Mutations in a nanobody modelled against a cupin domain

The target was a cupin domain-containing protein from the TACK group, possibly one domain of it: MVVIDVLKIPGVKVPPPFARELKVVLDPKVGNYDKATILLSYIEPKSSTGLHKHGSDEIMYVVKGKGEAIEVREDVRKVEGVYEGCVIYASSGVEHEIKNLGDDKLILFCVYVPGLKASGYLEEAIRIAKKYFDNV

The starting binder was a 113-residue nanobody: QVQLQESGGGLVQAGGSLRLSCAASGNPDELAVMGWYRQAPGKEREFVAAIESRGSTYYADSVKGRFTISRDNAKNTVYLQMNSLKPEDTAVYYCASINSNYWGQGTQVTVSS

Predicted complex (target, then binder):
């Protein structure tokens, strides 16, 4: 059994315009868990993830805050309000965005199946998390 | 991997215009959001403008109404049209793939009084 205190994990800060912090908890390269990437995203007020897509299914639980989940399929845009306790499913390859509409951080618990092919800020977050867990 | 190359910097008088270009190559998903940052001597790098592949744009307050970002997805090129330039706009301008943390080498823009 492994218990992980996310408050102690170092994160990576993504700069504006999509200001947020990413903390990797589990990944094929972190914690010897090869089935998924699991992270927390702390989205700043008035910020978002930006519209993006990836090759993994993504399941997000809203830990705290409120916002909008946006999906784009074949140029059709769907928008749904999300708040604490909502679960958001974004299927592989679908463009999606999560916006923070609140005055506090929007906190998402995110699961990617399979684990992400990391690049950019996520790759850095995985590297930092691995370094942290290797030294505790 | 992503490669970014800026061009179009130079010296211009206040009130003048310049157009910066950024030629990009790499995985299209990593080029989904492209933009410009700038860094003046002795200051931290700051956000200028960004554009998504679908055309949504974002601007820093200090450049709204004066700068226009655009992109040509067929050429993988992003442009920054800078009008009504001020001495305060003097900086090294960097192209970036924003969510993917890739940066160009920078191009100098100098605005003289």
């Amino acid at each position: 059994m492994v218990v992980i205190d996310v408050l102690k994990i170092p994160g990576v800060k993504v700069p504006p315009p999509f200001a947020r912090e990413l903390k990797v908890v589990l990944d094929p390269k972190v914690g010897n868990y090869d089935k998924a990437t699991i992270l927390l995203s702390y989205i700043e007020p008035k910020s978002s993830t930006g519209l993006h897509k990836h090759g993994s299914d993504e399941i997000m639980y809203v830990v705290k805050g409120k916002g909008e989940a946006i999906e784009v399929r074949e140029d059709v845009r769907k928008v749904e309000g999300v708040y604490e306790g909502c679960v958001i499913y974004a299927s592989s390859g679908v463009e999606h965005e999560i916006k923070n509409l609140g005055d506090d951080k929007l906190i998402l618990f995110c699961v990617y199946v399979p684990g992400l092919k990391a690049s950019g800020y996520l790759e850095e977050a995985i590297r930092i998390a691995k370094k942290y867990f290797d030294n505790v | 991997q992503v490669q970014l190359q800026e061009s179009g910097g130079g010296l211009v008088q206040a009130g003048g215009s310049l157009r910066l270009s950024c030629a990009a190559s790499g995985n299209p998903d990593e080029l989904a959001v492209m933009g410009w940052y700038r860094q003046a001597p002795g200051k931290e790098r700051e956000f200028v403008a960004a554009i998504e592949s679908r055309g949504s744009t974002y601007y820093a307050d200090s450049v709204k109404g004066r700068f226009t970002i655009s992109r040509d997805n067929a050429k993988n090129t992003v442009y920054l049209q800078m009008n009504s330039l001020k001495p305060e706009d003097t900086a090294v301008y960097y192209c970036a793939s924003i969510n993917s943390n890739y940066w160009g080498q920078g191009t100098q823009v100098t605005v003289s009084s």

The site on the target was mostly loop, comprising Pro15 to Phe18, Thr49 to Gly55, Asp75, Glu95, Ser119 and Gly120. Strands supplied Val14, Arg20, Val72 and Glu97, and a helix supplied Tyr121. All structures and binding effects here were computed, and none was measured. Numbering runs sequentially along each chain, without an antibody scheme. Every mutation was in the nanobody, and each variant was compared with its parent, the best design up to that point.

The variant with aspartate in place of Glu30, in CDR1, showed no real gain or loss in predicted binding. Both acids hydrogen-bonded to the target's Ser119, so the shorter side chain apparently reached well enough. The parent was retained.

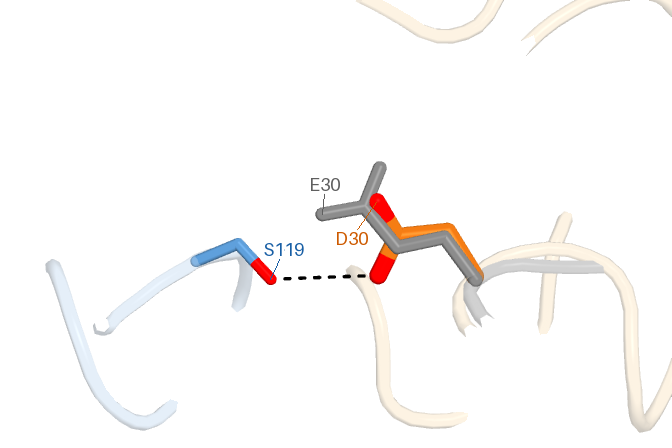
Glu30 to aspartate beside Ser119, with the old side chain in gray, the new one in orange and the target in blue. Only one of the repeated predictions is pictured each time, with dashes for its possible hydrogen bonds; the description keeps to bonds found in a majority of the models.

With tryptophan in place of Glu52, in CDR2, the modelled grip on the target loosened drastically. The glutamate had sat close to the like charge of the target's Glu97, which made a neutral residue chemically reasonable. However, the variant could not be placed reliably on the target. The indole may have been too bulky, though there were no dependable contacts to confirm it.

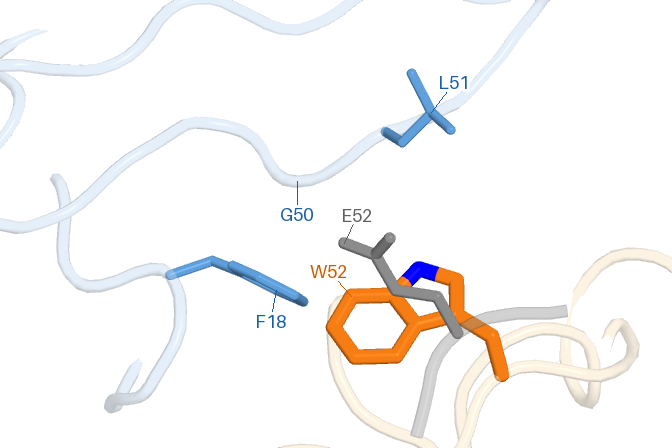
Glu52 to tryptophan, with the target's Phe18, Gly50 and Leu51.

In terms of predicted binding, proline in place of Ile98, in CDR3, was an improvement. Isoleucine had rested against the target's Pro17 and Phe18, whereas proline kept only Pro17. That does not explain a gain, but proline restricts the backbone and may have held the loop in a useful shape. This variant became the parent.

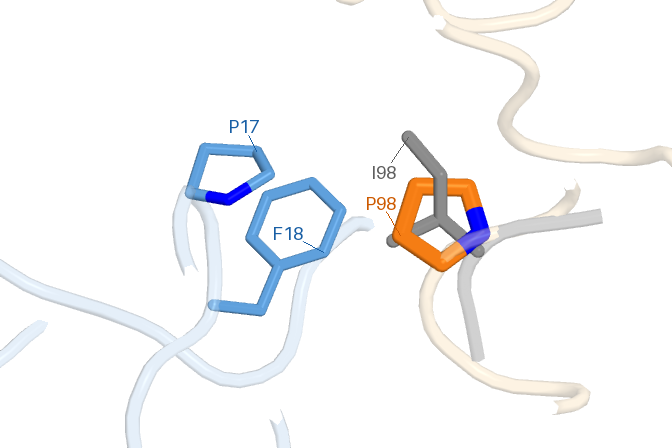
Ile98 to proline, with the target's Pro17 and Phe18.

Given histidine in place of Tyr58, in CDR2, the variant was expected to roughly equal the parent. The imidazole lay against the target's Pro17 and Phe18 as the phenol had, suggesting that either flat ring would serve. The binder's Glu52 no longer sat near Glu97, but its Arg54 lost packing against the target's Leu51 and Glu95. Tyrosine stayed.

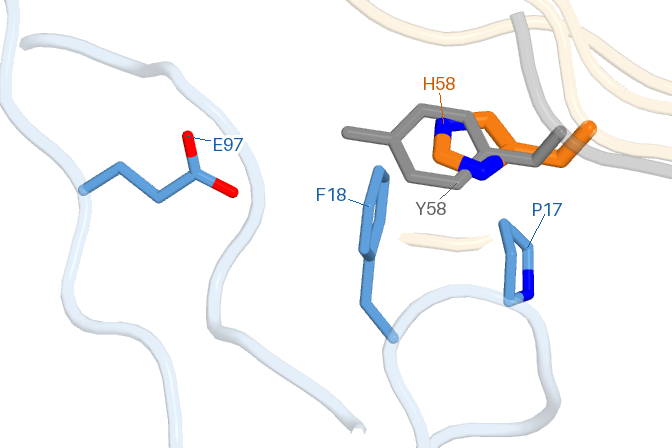
Tyr58 to histidine, with the target's Pro17, Phe18 and Glu97.

With methionine in place of Glu30, aspartate in place of Glu52 and tyrosine in place of Asn101, the interface was predicted to be less stable. Met30 and Asp52 made no lasting contact, giving up hydrogen bonds to the target's Ser119 and Leu51 backbone, respectively. In CDR3, Tyr101 touched the target's Gly120 and Glu124 but lacked the asparagine's packing and hydrogen bond with Tyr121. The binder's Asn99 also lost its bond to the target's Thr49 backbone. No single mutation could be blamed, and none was kept.

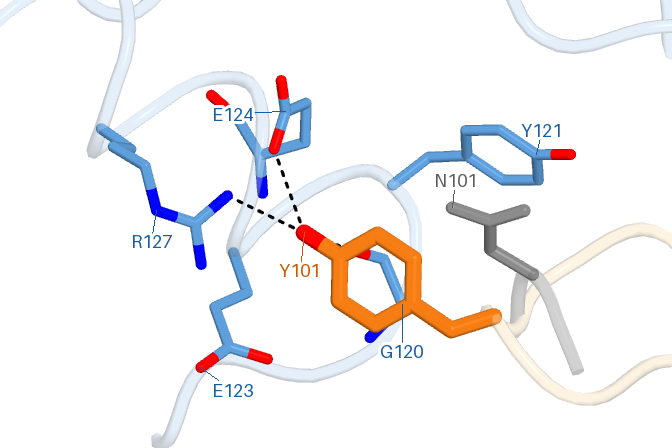
Asn101 to tyrosine, with the target's Gly120, Tyr121, Glu123, Glu124 and Arg127.

In the modelled complex, the variant with phenylalanine in place of Asn101 bound less favorably than the parent. The ring leaned on the target's Tyr121, but the hydrogen bond to that residue and the contact with Gly120 were gone. Together with the tyrosine variant, this suggested that a large ring fitted poorly beside the target's helix.

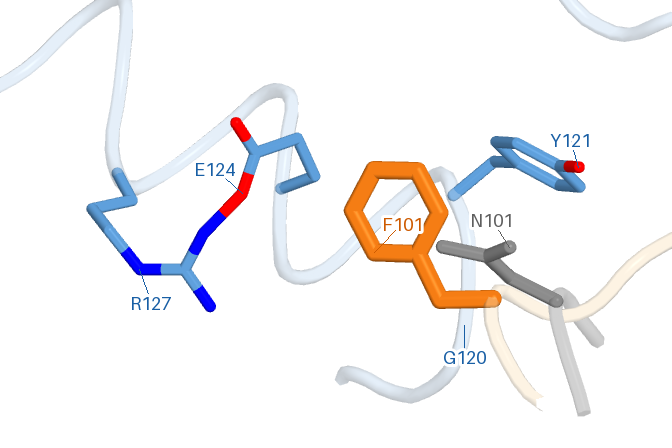
Asn101 to phenylalanine, with the target's Gly120, Tyr121, Glu124 and Arg127.

The variant with glutamate in place of Pro28, in CDR1, was predicted to bind better. The proline had made no consistent contact, and the glutamate only grazed the target's Lys53. Attraction to the lysine or a freer backbone might have helped, but so faint a contact settled little. Glu28 was carried forward.

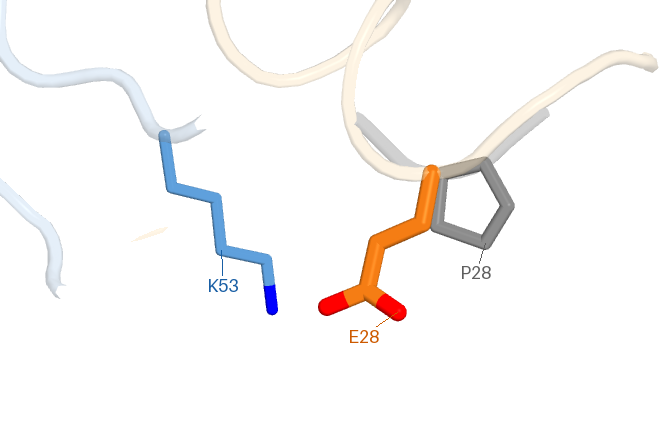
Pro28 to glutamate, with the target's Lys53.

The computed grip loosened greatly with valine in place of Tyr58, valine in place of Asn99 and serine in place of Asn101. Val58 hardly reached the target's Pro17 and lost Phe18. Val99, in CDR3, still touched Phe18 but could not make the asparagine's hydrogen bonds to the target's Arg20 and Thr49 backbone. Ser101 stayed against Gly120 and Tyr121, without the parent's bonds to Tyr121 and Glu124. New contacts from the binder's framework residues Tyr37 and Trp103 evidently did not compensate, and all three mutations were dropped.

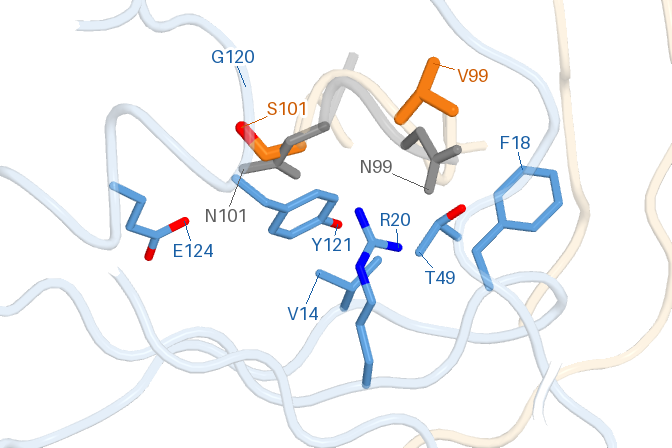
Asn99 to valine and Asn101 to serine, with the target's Val14, Phe18, Arg20, Thr49, Gly120, Tyr121 and Glu124.

For predicted binding, serine in place of Tyr58 was a large step backward. Where the ring had covered the target's Pro17 and Phe18, serine merely brushed Pro17. The binder's Glu52 also lost its contact with Phe18 and its bond to the Leu51 backbone. Since histidine had been tolerated, the ring seemed to matter more than the hydroxyl, perhaps supporting neighboring CDR2 contacts as well.

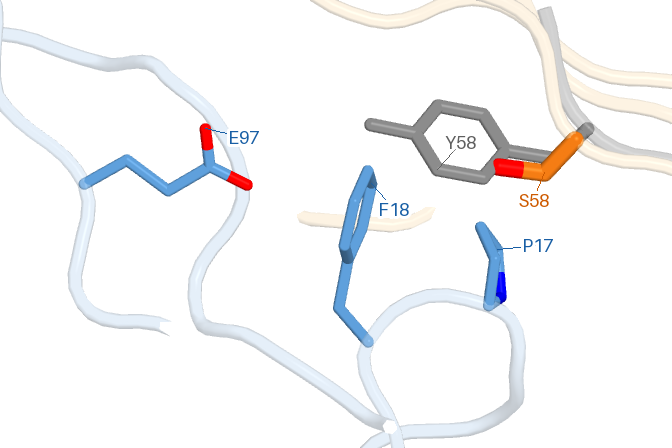
Tyr58 to serine, with the target's Pro17, Phe18 and Glu97.

Given valine in place of Tyr58, leucine in place of Pro98 and histidine in place of Tyr102, the variant was expected to fall far short of the parent. Val58 held the target's Pro17 but lost Phe18, while Leu98 touched both. Neither residue at CDR3 position 102 made steady contact. The binder's Glu52 lost the same contacts as with Ser58, pointing to the missing ring, although the other mutations could have contributed. The parent stood.

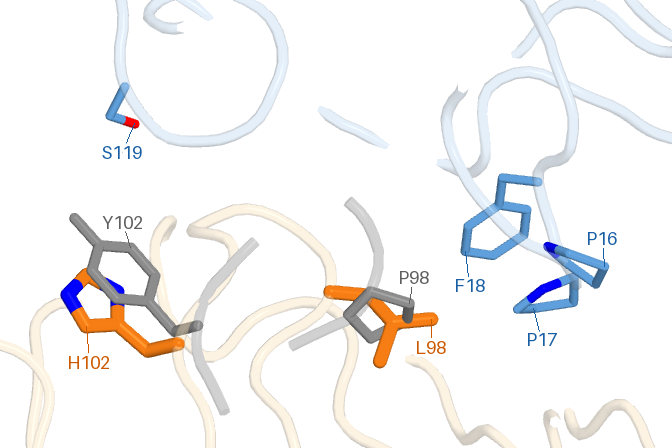
Pro98 to leucine and Tyr102 to histidine, with the target's Pro16, Pro17, Phe18 and Ser119.

With glycine in place of Asn101, the modelled interface was more stable. Glycine gave up the hydrogen bonds to the target's Tyr121 and Glu124 and scarcely met Gly120 and Tyr121. Next door, however, the binder's Ser100 formed a backbone-to-backbone hydrogen bond with Tyr121. Its Asp29 also gained a salt bridge to the target's Lys53, and its Tyr37 reached Pro15. Removing the side chain probably let CDR3 settle against the target, consistent with the aromatic variants. This became the parent.

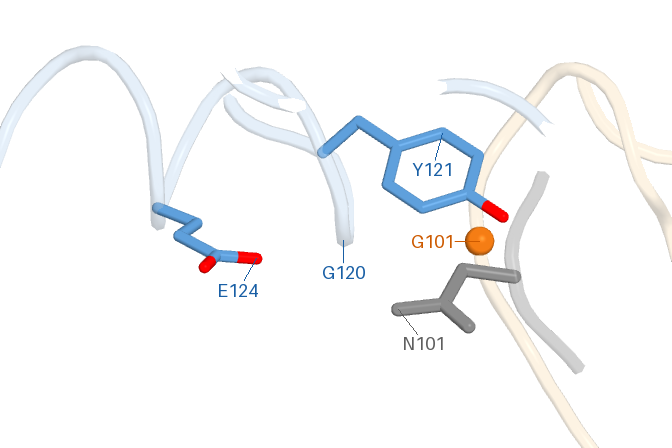
Asn101 to glycine, with the target's Gly120, Tyr121 and Glu124.

The variant with aspartate in place of Glu30, isoleucine in place of Val33 and threonine in place of Ser56 bound more favorably in the calculations. Asp30, like the glutamate in this parent, only skimmed the target's Ser119, and CDR2 position 56 remained without steady contact. Ile33, in CDR1, kept the target's Phe18 and extended to Gly50. The binder's Pro98 gained Phe18, while its Glu52 traded packing on Phe18 for Leu51. Better filling by isoleucine was a plausible cause, but it was never tested alone. All three were kept.

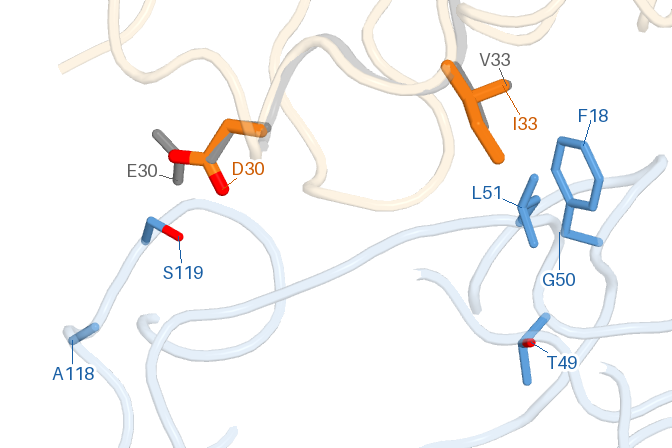
Val33 to isoleucine and Glu30 to aspartate, with the target's Phe18, Thr49, Gly50, Leu51, Ala118 and Ser119.

With tyrosine in place of Arg54, in CDR2, the predicted grip loosened. Tyrosine preserved the packing against the target's Leu51, Val72 and Glu95, but could not replace the salt bridges to Asp75 and Glu95. The bridge from the binder's Asp29 to Lys53 also disappeared. This acidic patch appeared to need positive charge as well as bulk, and arginine stayed.

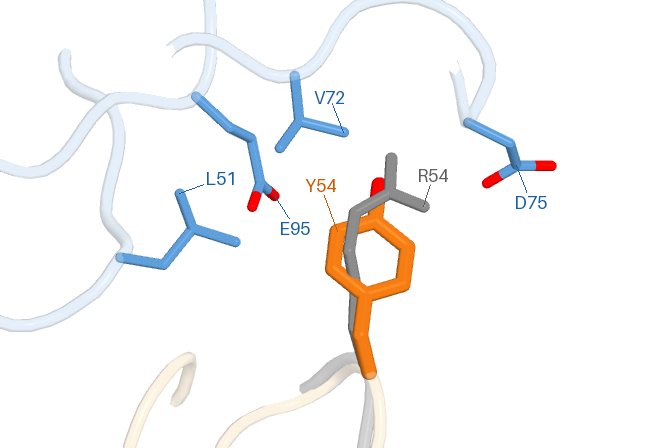
Arg54 to tyrosine, with the target's Leu51, Val72, Asp75 and Glu95.

In terms of computed binding, aspartate in place of Glu52 was neither a clear gain nor a loss. The shorter acid barely reached the target's Leu51 and lost the bond to its backbone, but also escaped the like charge of Glu97. The binder's Ser53 gained a hydrogen bond to the target's Glu95, while its Arg54 and Pro98 lost some packing. These effects may have cancelled, and glutamate was retained.

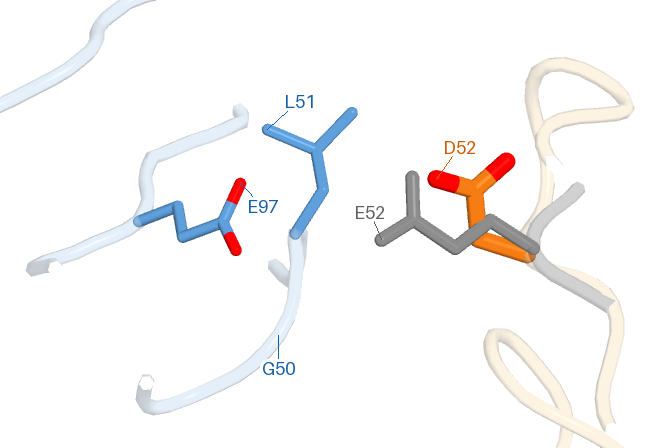
Glu52 to aspartate, with the target's Gly50, Leu51 and Glu97.

Given serine in place of Tyr58, now in the later parent, the variant was expected to fall short. Serine contacted the target's Pro17 but again missed Phe18, and the binder's Pro98 lost Phe18 too. Although the binder's Glu52 regained that residue, it lost packing on Leu51. The penalty was smaller than before, but still suggested a need for the ring.

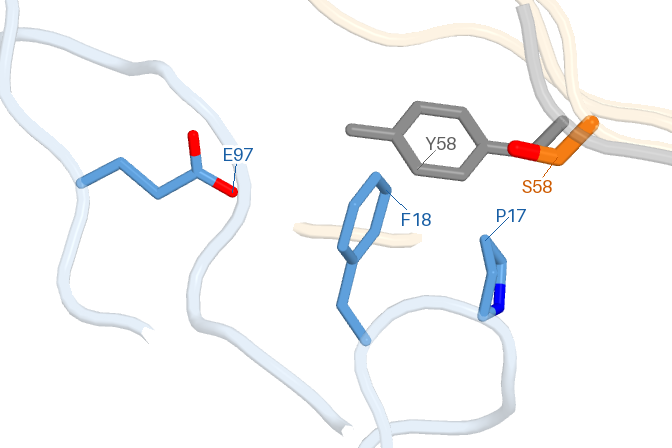
Tyr58 to serine in the later parent, with the target's Pro17, Phe18 and Glu97.

The best design overall carried Glu28, Asp30, Ile33, Thr56, Pro98 and Gly101. It had a confidently modelled interface and was predicted to bind far better than the start: QVQLQESGGGLVQAGGSLRLSCAASGNEDDLAIMGWYRQAPGKEREFVAAIESRGTTYYADSVKGRFTISRDNAKNTVYLQMNSLKPEDTAVYYCASPNSGYWGQGTQVTVSS

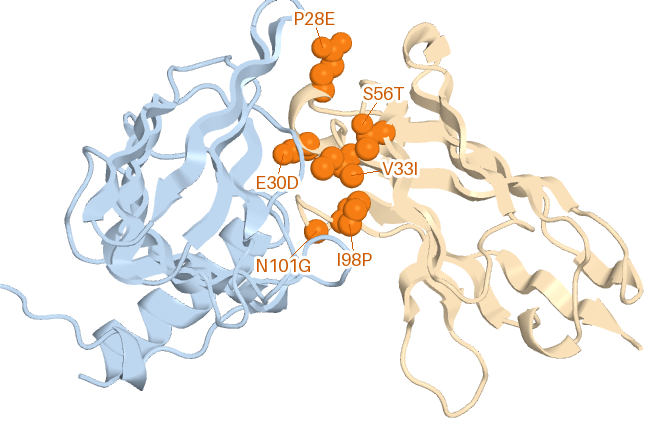
The final complex, with the target in pale blue, the nanobody in pale orange and the side chains that differ from the start as orange spheres.

Taken together, the predictions favored broad nonpolar cover for the target's Pro15 to Phe18. A flat ring at binder position 58 was the best-supported requirement, accompanied by Ile33, Ala50, Pro98 and the framework's Tyr37, Phe47 and Trp103. They also favored arginine at 54 for the target's Asp75 and Glu95, and acidic residues at 28 and 29 near its Lys53. The binder's Asn99 bonded to the target's Arg20 and Thr49, though its contribution was never isolated. Beside the target's Gly120 and Tyr121, glycine was preferred at binder position 101, with hydrogen bonds coming from neighbors at 98, 100 and 102. Either acid served at 30 and 52. The things to avoid were small side chains at 58, tryptophan at 52, loss of the charge at 54 and bulky rings at 101.